Editing a minibinder against Enterocin A Immunity

The target is Enterocin A Immunity, from Lactococcus.

Target sequence: MFKSKKNDEKKVEILNSIDKLLHQDVELTIDEKEILLKYKERIQNSKNIEFELIHLRNALLPFVISSKLSEPTLNFYKKIRCAVNTNCCR

Starting binder: NIPAELFRVVRSILALINDLIDEIKESDDDDDIERWIRELEELRERIQQVAEEEVEEHGGHPEIVEVFRLLEENVDDIIDLLEDMSN

Every structure and outcome here is a computed prediction, and no affinity has been measured.

1. Problem: The binder's Lys25 lies against the target's Phe51 and forms a salt bridge with Glu52, near the like-charged Arg42. Val50 makes no lasting contact. What follows from glutamine in place of Lys25 and threonine in place of Val50? Solution: The edits are predicted to be tolerated, and the starting design remains the current lead. Gln25 keeps Phe51 and hydrogen-bonds to Glu52, while Thr50 stays off the interface. Losing an attraction and a repulsion together may even out.

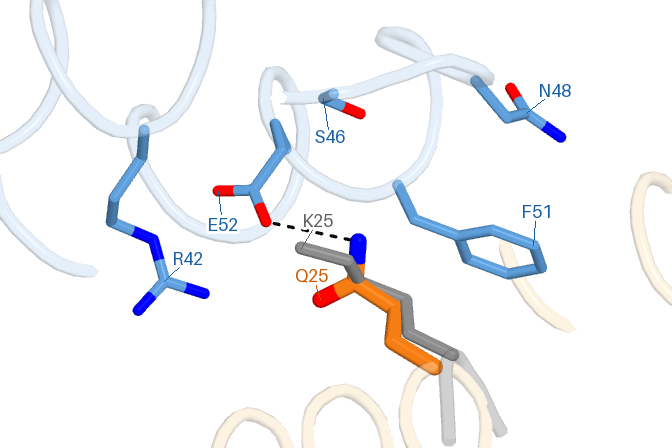
Glutamine in place of Lys25 near Arg42, Phe51 and Glu52, with the old side chain gray, the new one orange and target residues blue. The close-ups each come from a single predicted structure, whose polar contacts are dashed; the description keeps to bonds found in a majority of the models.

2. Problem: The binder's Leu70 touches the target's Leu61 and Arg81, while Asp84 has no regular partner. How does a mutant fare with phenylalanine in place of Leu70 and serine in place of Asp84? Solution: It ranks about level and is set aside. Phe70 keeps both contacts and reaches the target's Tyr77, and Ser84 stays free. There seems to be room for a ring, but little reward.

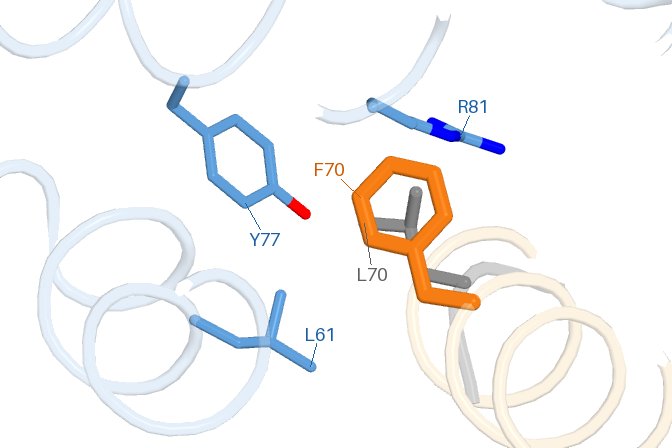
Phenylalanine in place of Leu70, beside the target's Leu61, Tyr77 and Arg81.

3. Problem: On the binder's third helix, Val67 meets the target's Ile65, and Leu70 meets Leu61 and Arg81. What about alanine in place of Val67 and glutamine in place of Leu70? Solution: Little change is predicted, so the current lead stays. Ala67 still reaches Ile65. Gln70 keeps leucine's contacts and hydrogen-bonds to the target's Tyr77, and the binder's Leu71 picks up Leu61. Position 70 apparently accepts a polar side chain.

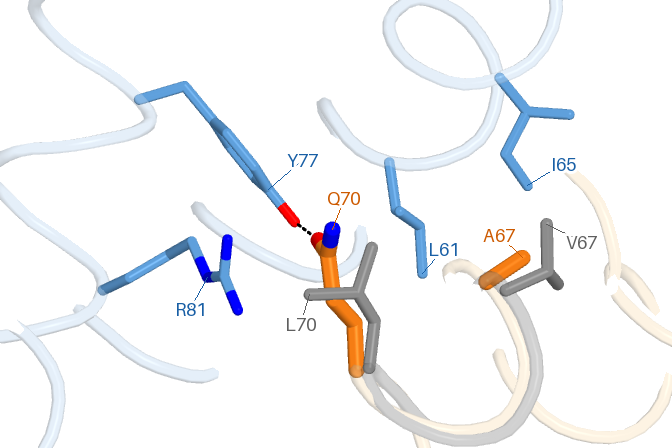
Glutamine in place of Leu70 and alanine in place of Val67, with the target's Leu61, Ile65, Tyr77 and Arg81.

4. Problem: The binder's Asn18 hydrogen-bonds to the target's His55 and Asn58. Asp77 touches the target's Ile54 and Val84 and pairs with Arg57. What comes of tyrosine in place of Asn18 and alanine in place of Asp77? Solution: A large predicted loss rules the mutant out. Tyr18 bonds to the backbone of Asn58 and Ala59 instead of making the original hydrogen bonds, and Ala77 keeps only Ile54. Either the altered bonding or the missing salt bridge could be responsible.

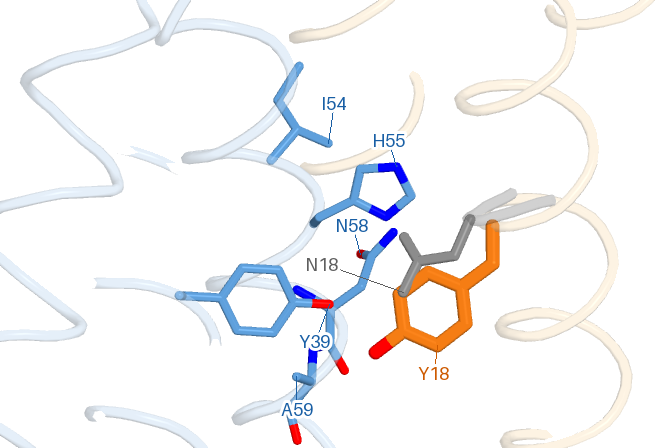
Tyrosine in place of Asn18, near the target's His55, Asn58 and Ala59.

5. Problem: The binder's Asn74 rests on the target's Ile54 and hydrogen-bonds to Arg57 and Asn58. Leu81 covers the target's Glu50 and Phe51. What happens with tryptophan in place of Asn74 and alanine in place of Leu81? Solution: The mutant ranks far lower and is dropped. It cannot be placed reliably on the target, so its contacts are unknown. Tryptophan may crowd a snug polar site, and alanine may leave Phe51 poorly covered.

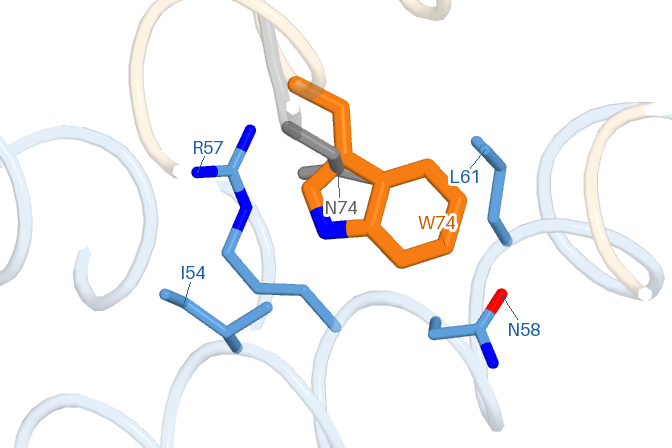
Tryptophan in place of Asn74, with the target's Ile54, Arg57, Asn58 and Leu61.

6. Problem: The binder's Val67 touches the target's Ile65, and Arg69 sits near the like-charged Arg81 of the target. How do leucine in place of Val67 and lysine in place of Arg69 compare? Solution: They are expected to make little difference and are not kept. Leu67 still meets Ile65, suggesting that size matters little here. Lys69 stays clear of the target, with no evident benefit.

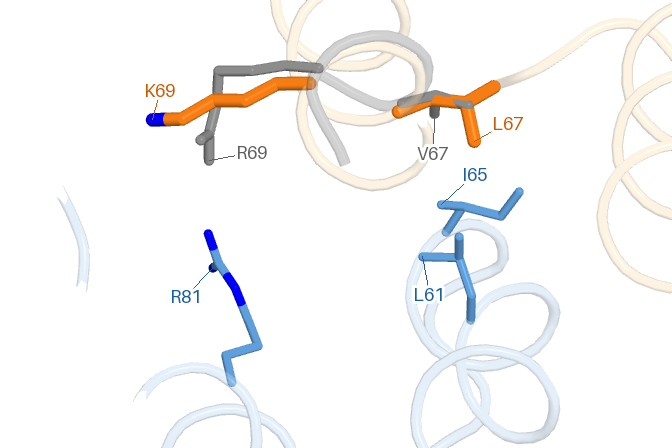
Leucine in place of Val67 and lysine in place of Arg69, near the target's Leu61, Ile65 and Arg81.

7. Problem: The binder's Leu14 nestles against the target's Asn58, Leu61 and Pro62, and Leu81 against Glu50 and Phe51. What is the effect of tyrosine in place of Leu14 and histidine in place of Leu81? Solution: The pair is predicted to be very damaging and is discarded. No dependable arrangement of the complex emerges. Rigid, more polar rings may fit badly where the leucines sat, though the two effects cannot be separated.

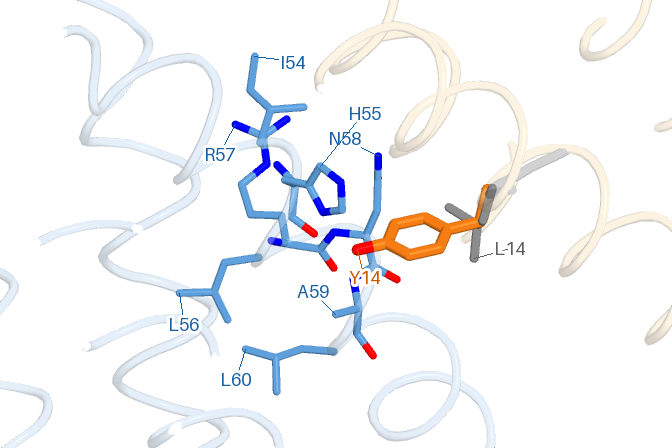
Tyrosine in place of Leu14, laid onto the earlier design's pose beside target residues Ile54 through Leu60.

8. Problem: On the binder's first helix, Phe7 touches the target's Pro62 and Ile65, and Ile24 touches Phe51. Where does a mutant rank with tyrosine in place of Phe7 and phenylalanine in place of Ile24? Solution: It ranks alongside the current lead, which stays. Both rings keep the old partners, probably because these ends of the contact surface have space to spare.

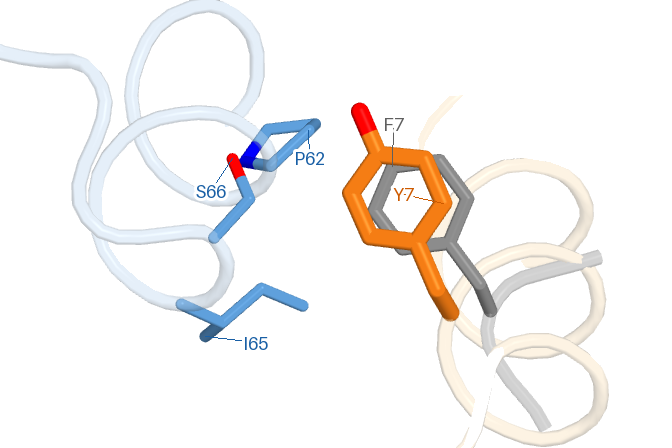
Tyrosine in place of Phe7, beside the target's Pro62, Ile65 and Ser66.

9. Problem: The binder's Asn18 bonds to the target's His55 and Asn58, while Leu70 lies against Leu61 and Arg81. What results from glutamine in place of Asn18 and glutamate in place of Leu70? Solution: The prediction hardly moves, and neither edit is adopted. Gln18 preserves the hydrogen bonds, likely because it retains an amide. Glu70 gives up Leu61 but bonds to the target's Tyr77 and pairs with Arg81, as the binder's Glu66 now also does.

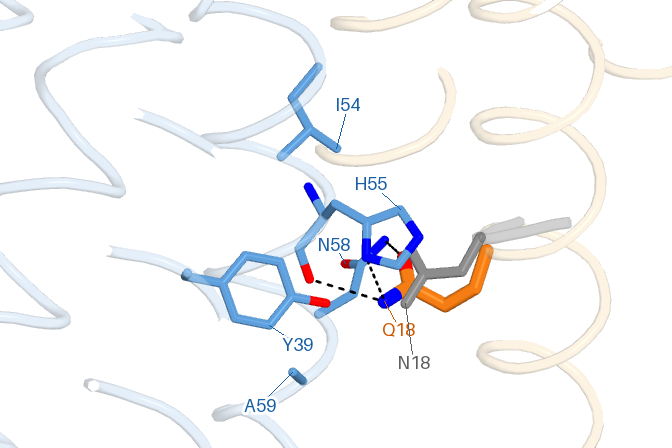
Glutamine in place of Asn18, near the target's His55, Asn58 and Ala59.

10. Problem: The binder's Arg69 is close to the target's Arg81, and Leu70 touches both that arginine and Leu61. What do leucine in place of Arg69 and methionine in place of Leu70 do? Solution: They are predicted to be neutral, leaving the current lead unchanged. Leu69 is off the interface, Met70 keeps the old contacts, and the binder's Glu66 pairs with Arg81. The repulsion from Arg69 appears to cost little.

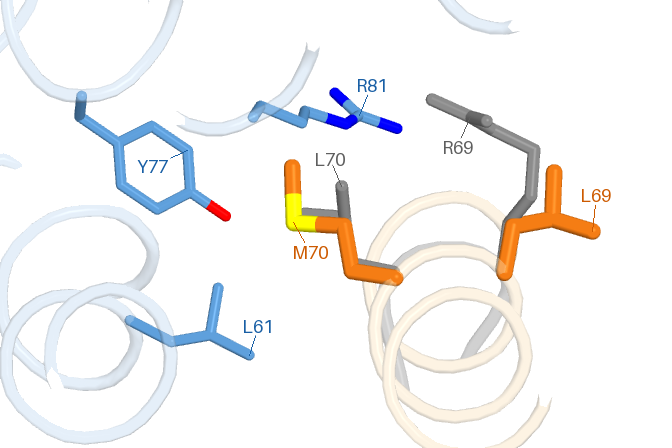
Methionine in place of Leu70 and leucine in place of Arg69, with the target's Leu61, Tyr77 and Arg81.

11. Problem: The binder's Lys25 engages the target's Phe51 and Glu52, while Asp84 has no settled partner. How does glutamine in place of Lys25 fare with glutamate in place of Asp84? Solution: The mutant ranks much the same and is not kept. Gln25 again holds Phe51 and Glu52. Glu84 reaches the target's Lys3 for a salt bridge but also nears the negative Glu50, so the effects may cancel.

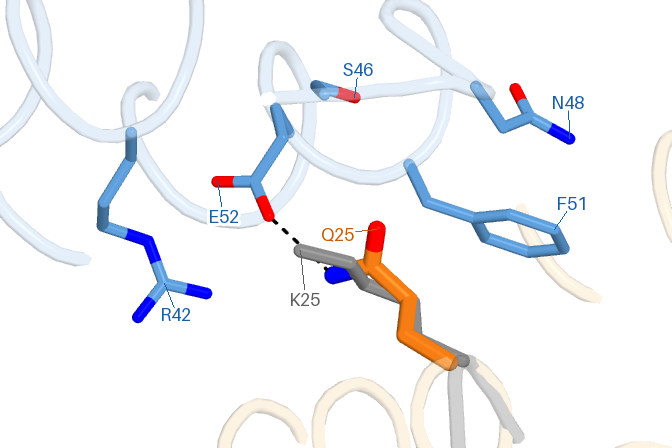
Glutamine in place of Lys25, near the target's Arg42, Phe51 and Glu52.

12. Problem: The binder's Lys25 spans the target's Phe51 and Glu52, and Leu70 spans Leu61 and Arg81. What follows from serine in place of Lys25 and aspartate in place of Leu70? Solution: This is expected to hurt, and the current lead stands. Ser25 only grazes Phe51 and misses Glu52. Asp70 bonds to the target's Tyr77 and Arg81 but leaves Leu61. The binder also loses its Asn18 bond to His55 and its Asp22 bridge to Arg42. Longer polar residues were tolerated at both positions, so short reach is a plausible cause.

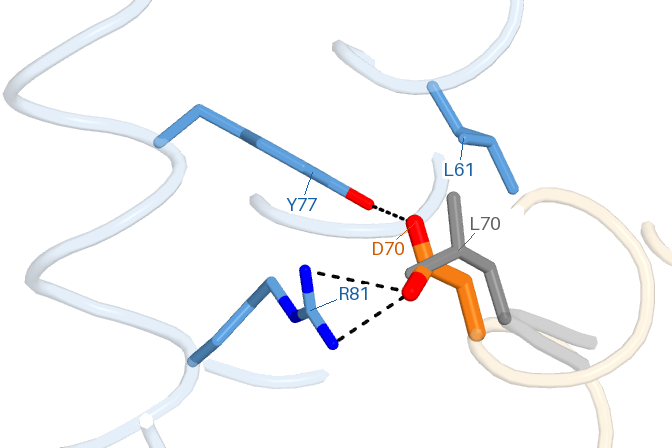
Aspartate in place of Leu70, beside the target's Leu61, Tyr77 and Arg81.

13. Problem: The binder's Phe7 touches the target's Pro62 and Ile65, and Leu70 touches Leu61 and Arg81. What comes of valine in place of Phe7 and glutamine in place of Leu70? Solution: A predicted gain makes this mutant the current lead. Val7 keeps only Ile65, which the binder's Val10 now also touches. Gln70 retains both partners and hydrogen-bonds to the target's Tyr77. That bond brought no net gain in mutant 3, so the smaller residue at position 7, or the combination, may matter.

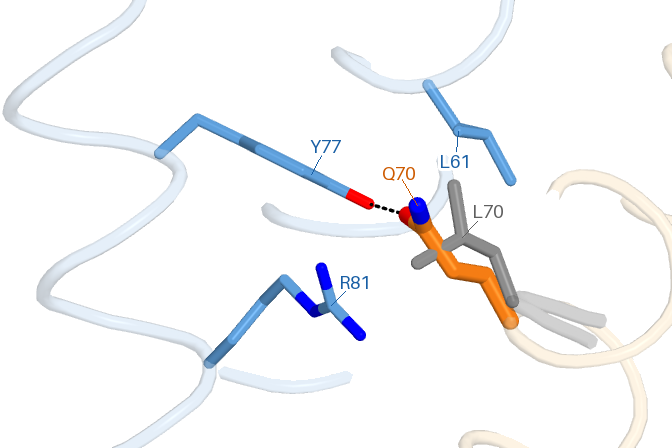
Glutamine in place of Leu70, with the target's Leu61, Tyr77 and Arg81.

14. Problem: In the current lead, Ile17 just brushes the target's Asn58, while Glu73 pairs with the target's Arg57 and Arg81 and hydrogen-bonds to Asn85. What about methionine in place of Ile17 and aspartate in place of Glu73? Solution: The mutant ranks higher, and both edits are carried forward. Met17 settles against Asn58, whereas Asp73 keeps only the bridge to Arg81. Flexible methionine may fill the space better, but neither edit is tested alone.

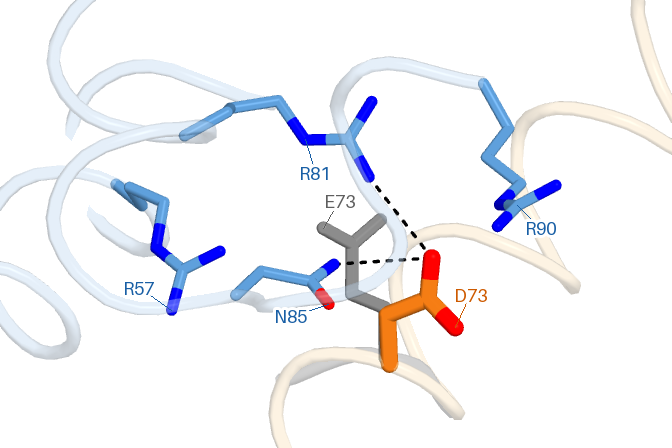
Aspartate in place of Glu73, near the target's Arg57, Arg81 and Asn85.

15. Problem: Ile2, in a binder loop, touches the target's Ile65, and Leu14 meets Asn58, Leu61 and Pro62. What happens with threonine in place of Ile2 and phenylalanine in place of Leu14? Solution: The predicted loss is large, and the mutant is dropped. Thr2 leaves the target, Phe14 keeps only Asn58, and the binder's Asn18 loses some of its hold. Together with mutant 7, this suggests that a ring fits position 14 poorly, although losing Ile2 may contribute.

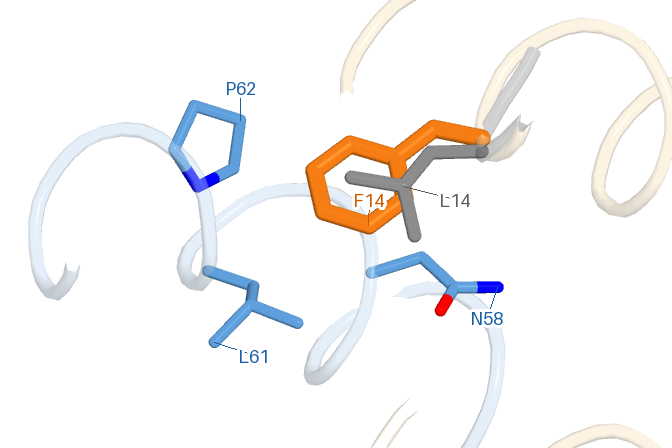
Phenylalanine in place of Leu14, beside the target's Asn58, Leu61 and Pro62.

16. Problem: The binder's Asn18 hydrogen-bonds to the target's His55 and Asn58, and Arg69 lies near Arg81. How do histidine in place of Asn18 and isoleucine in place of Arg69 fare? Solution: They are expected to hurt badly and are not kept. His18 touches His55 without the hydrogen bonds, the binder's Met17 loses Asn58, and Ile69 makes no contact. Other replacements of Arg69 were tolerated, so the missing amide at position 18 is the likelier cause.

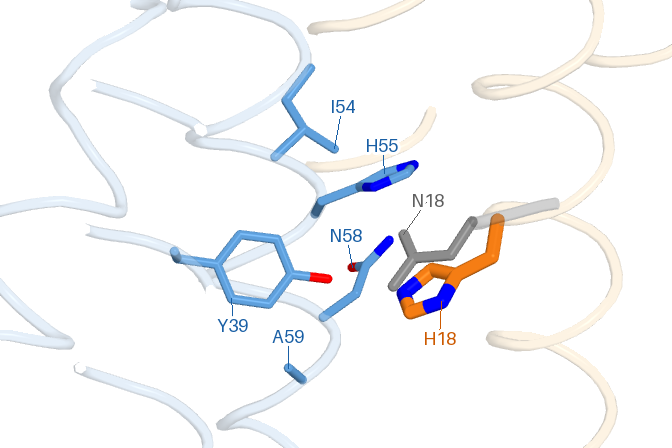
Histidine in place of Asn18, near the target's Ile54, His55 and Asn58.

17. Problem: The binder's Asp22 pairs with the target's Arg42 and hydrogen-bonds to His55, while Leu81 covers Glu50 and Phe51. What is the effect of serine in place of Asp22 and asparagine in place of Leu81? Solution: The mutant ranks lower, so the current lead stays. Ser22 loses Arg42 and scarcely reaches His55, and the binder's Asn18 also stops bonding to His55. Asn81 keeps leucine's neighbors but is probably a poorer partner for the Phe51 ring. Either edit could explain the drop.

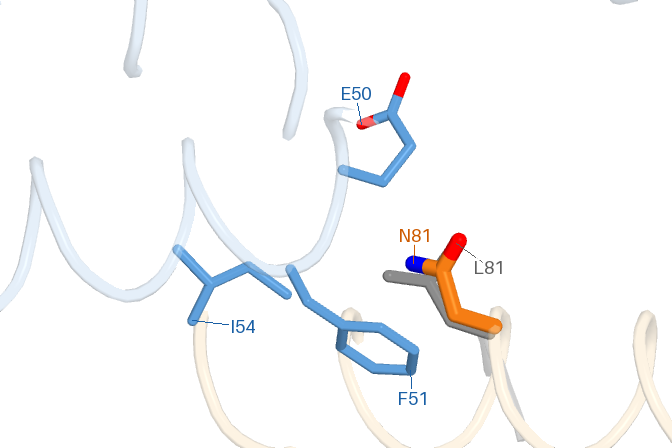
Asparagine in place of Leu81, with the target's Glu50, Phe51 and Ile54.

18. Problem: In the current lead, Val7 only skims the target's Ile65, and Asp80 has no consistent contact. What results from methionine in place of Val7 and methionine in place of Asp80? Solution: The pair is predicted to be advantageous and gives a new current lead. Met7 rests on Ile65 and Met80 reaches the target's Val84, although the binder's Gln70 loses Leu61. Both long side chains plausibly add hydrophobic contact, in unknown shares.

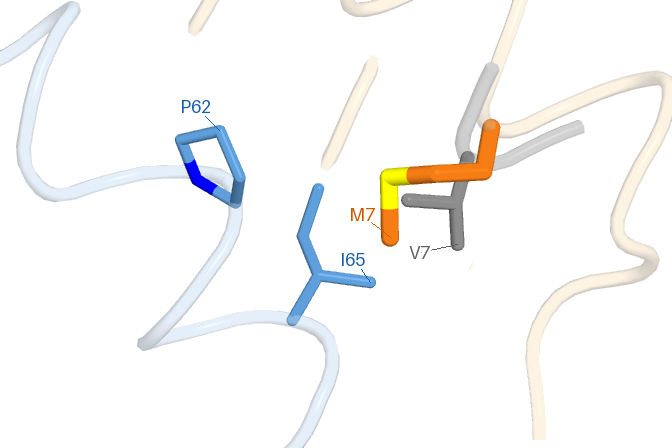
Methionine in place of Val7, beside the target's Pro62 and Ile65.

19. Problem: The binder's Asp84 has no stable partner, and Met85 touches the target's Phe51. What follows from glutamine in place of Asp84 and alanine in place of Met85? Solution: The ranking is essentially unchanged, and the edits are not adopted. Neither new residue holds on to the target. Met85 seems dispensable, perhaps because other binder residues already surround Phe51.

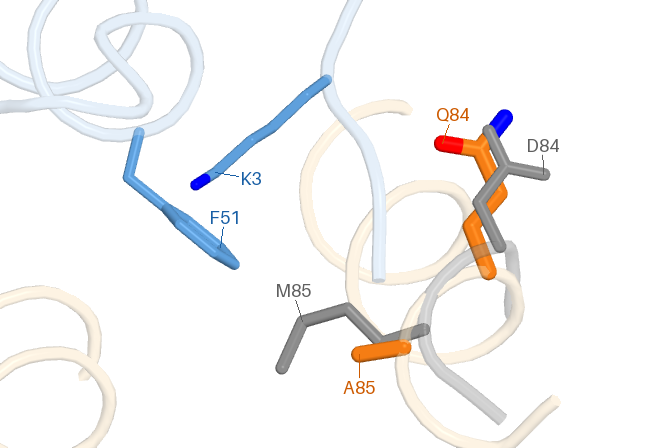
Alanine in place of Met85 and glutamine in place of Asp84, with the target's Lys3 and Phe51.

The best design overall is mutant 18, which ranks far higher than the start and has a confidently predicted interface. It carries methionine in place of Phe7, Ile17 and Asp80, glutamine in place of Leu70, and aspartate in place of Glu73.

Final binder: NIPAELMRVVRSILALMNDLIDEIKESDDDDDIERWIRELEELRERIQQVAEEEVEEHGGHPEIVEVFRQLEDNVDDIIMLLEDMSN

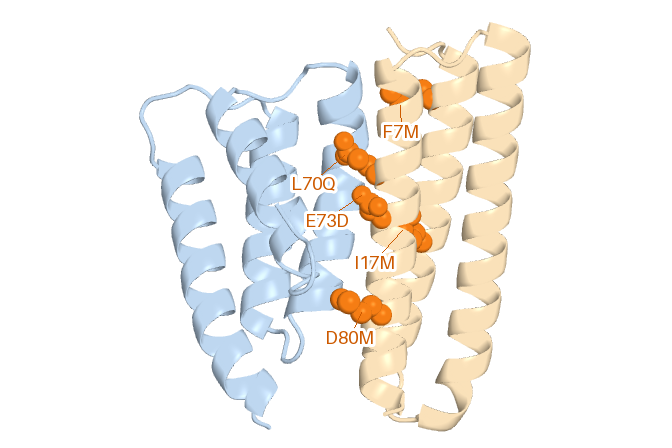
The final complex, with the target pale blue, the binder pale orange and the side chains that differ from the start as orange spheres.

The predictions favor a binder whose first and third helices cover the target's hydrophobic residues around a polar center. In that center, the binder needs an amide at position 18 for the target's His55 and Asn58. The favored design also keeps Asn74 for Arg57 and Asn58, Asp22 for Arg42 and His55, and Asp77 for Arg57. On either side, the binder's Leu14 fits the target's Leu61 and Pro62, while Ile21 and Leu81 cover Phi51's side of the site, against the Phe51 ring. Methionines at binder positions 7, 17 and 80 suit the target's Ile65, Asn58 and Val84. Position 25 takes a long polar side chain that reaches Glu52, and position 70 accepts many kinds, with glutamine bonding to Tyr77. Binder positions 67, 69, 84 and 85 appear forgiving.

Because the edits came in pairs, the cautions are inferences. The predictions argue against rings at binder positions 14, 18 and 74, small or polar replacements for Leu81, loss of the acids at 22 and 77, and shortening positions 25 and 70 together.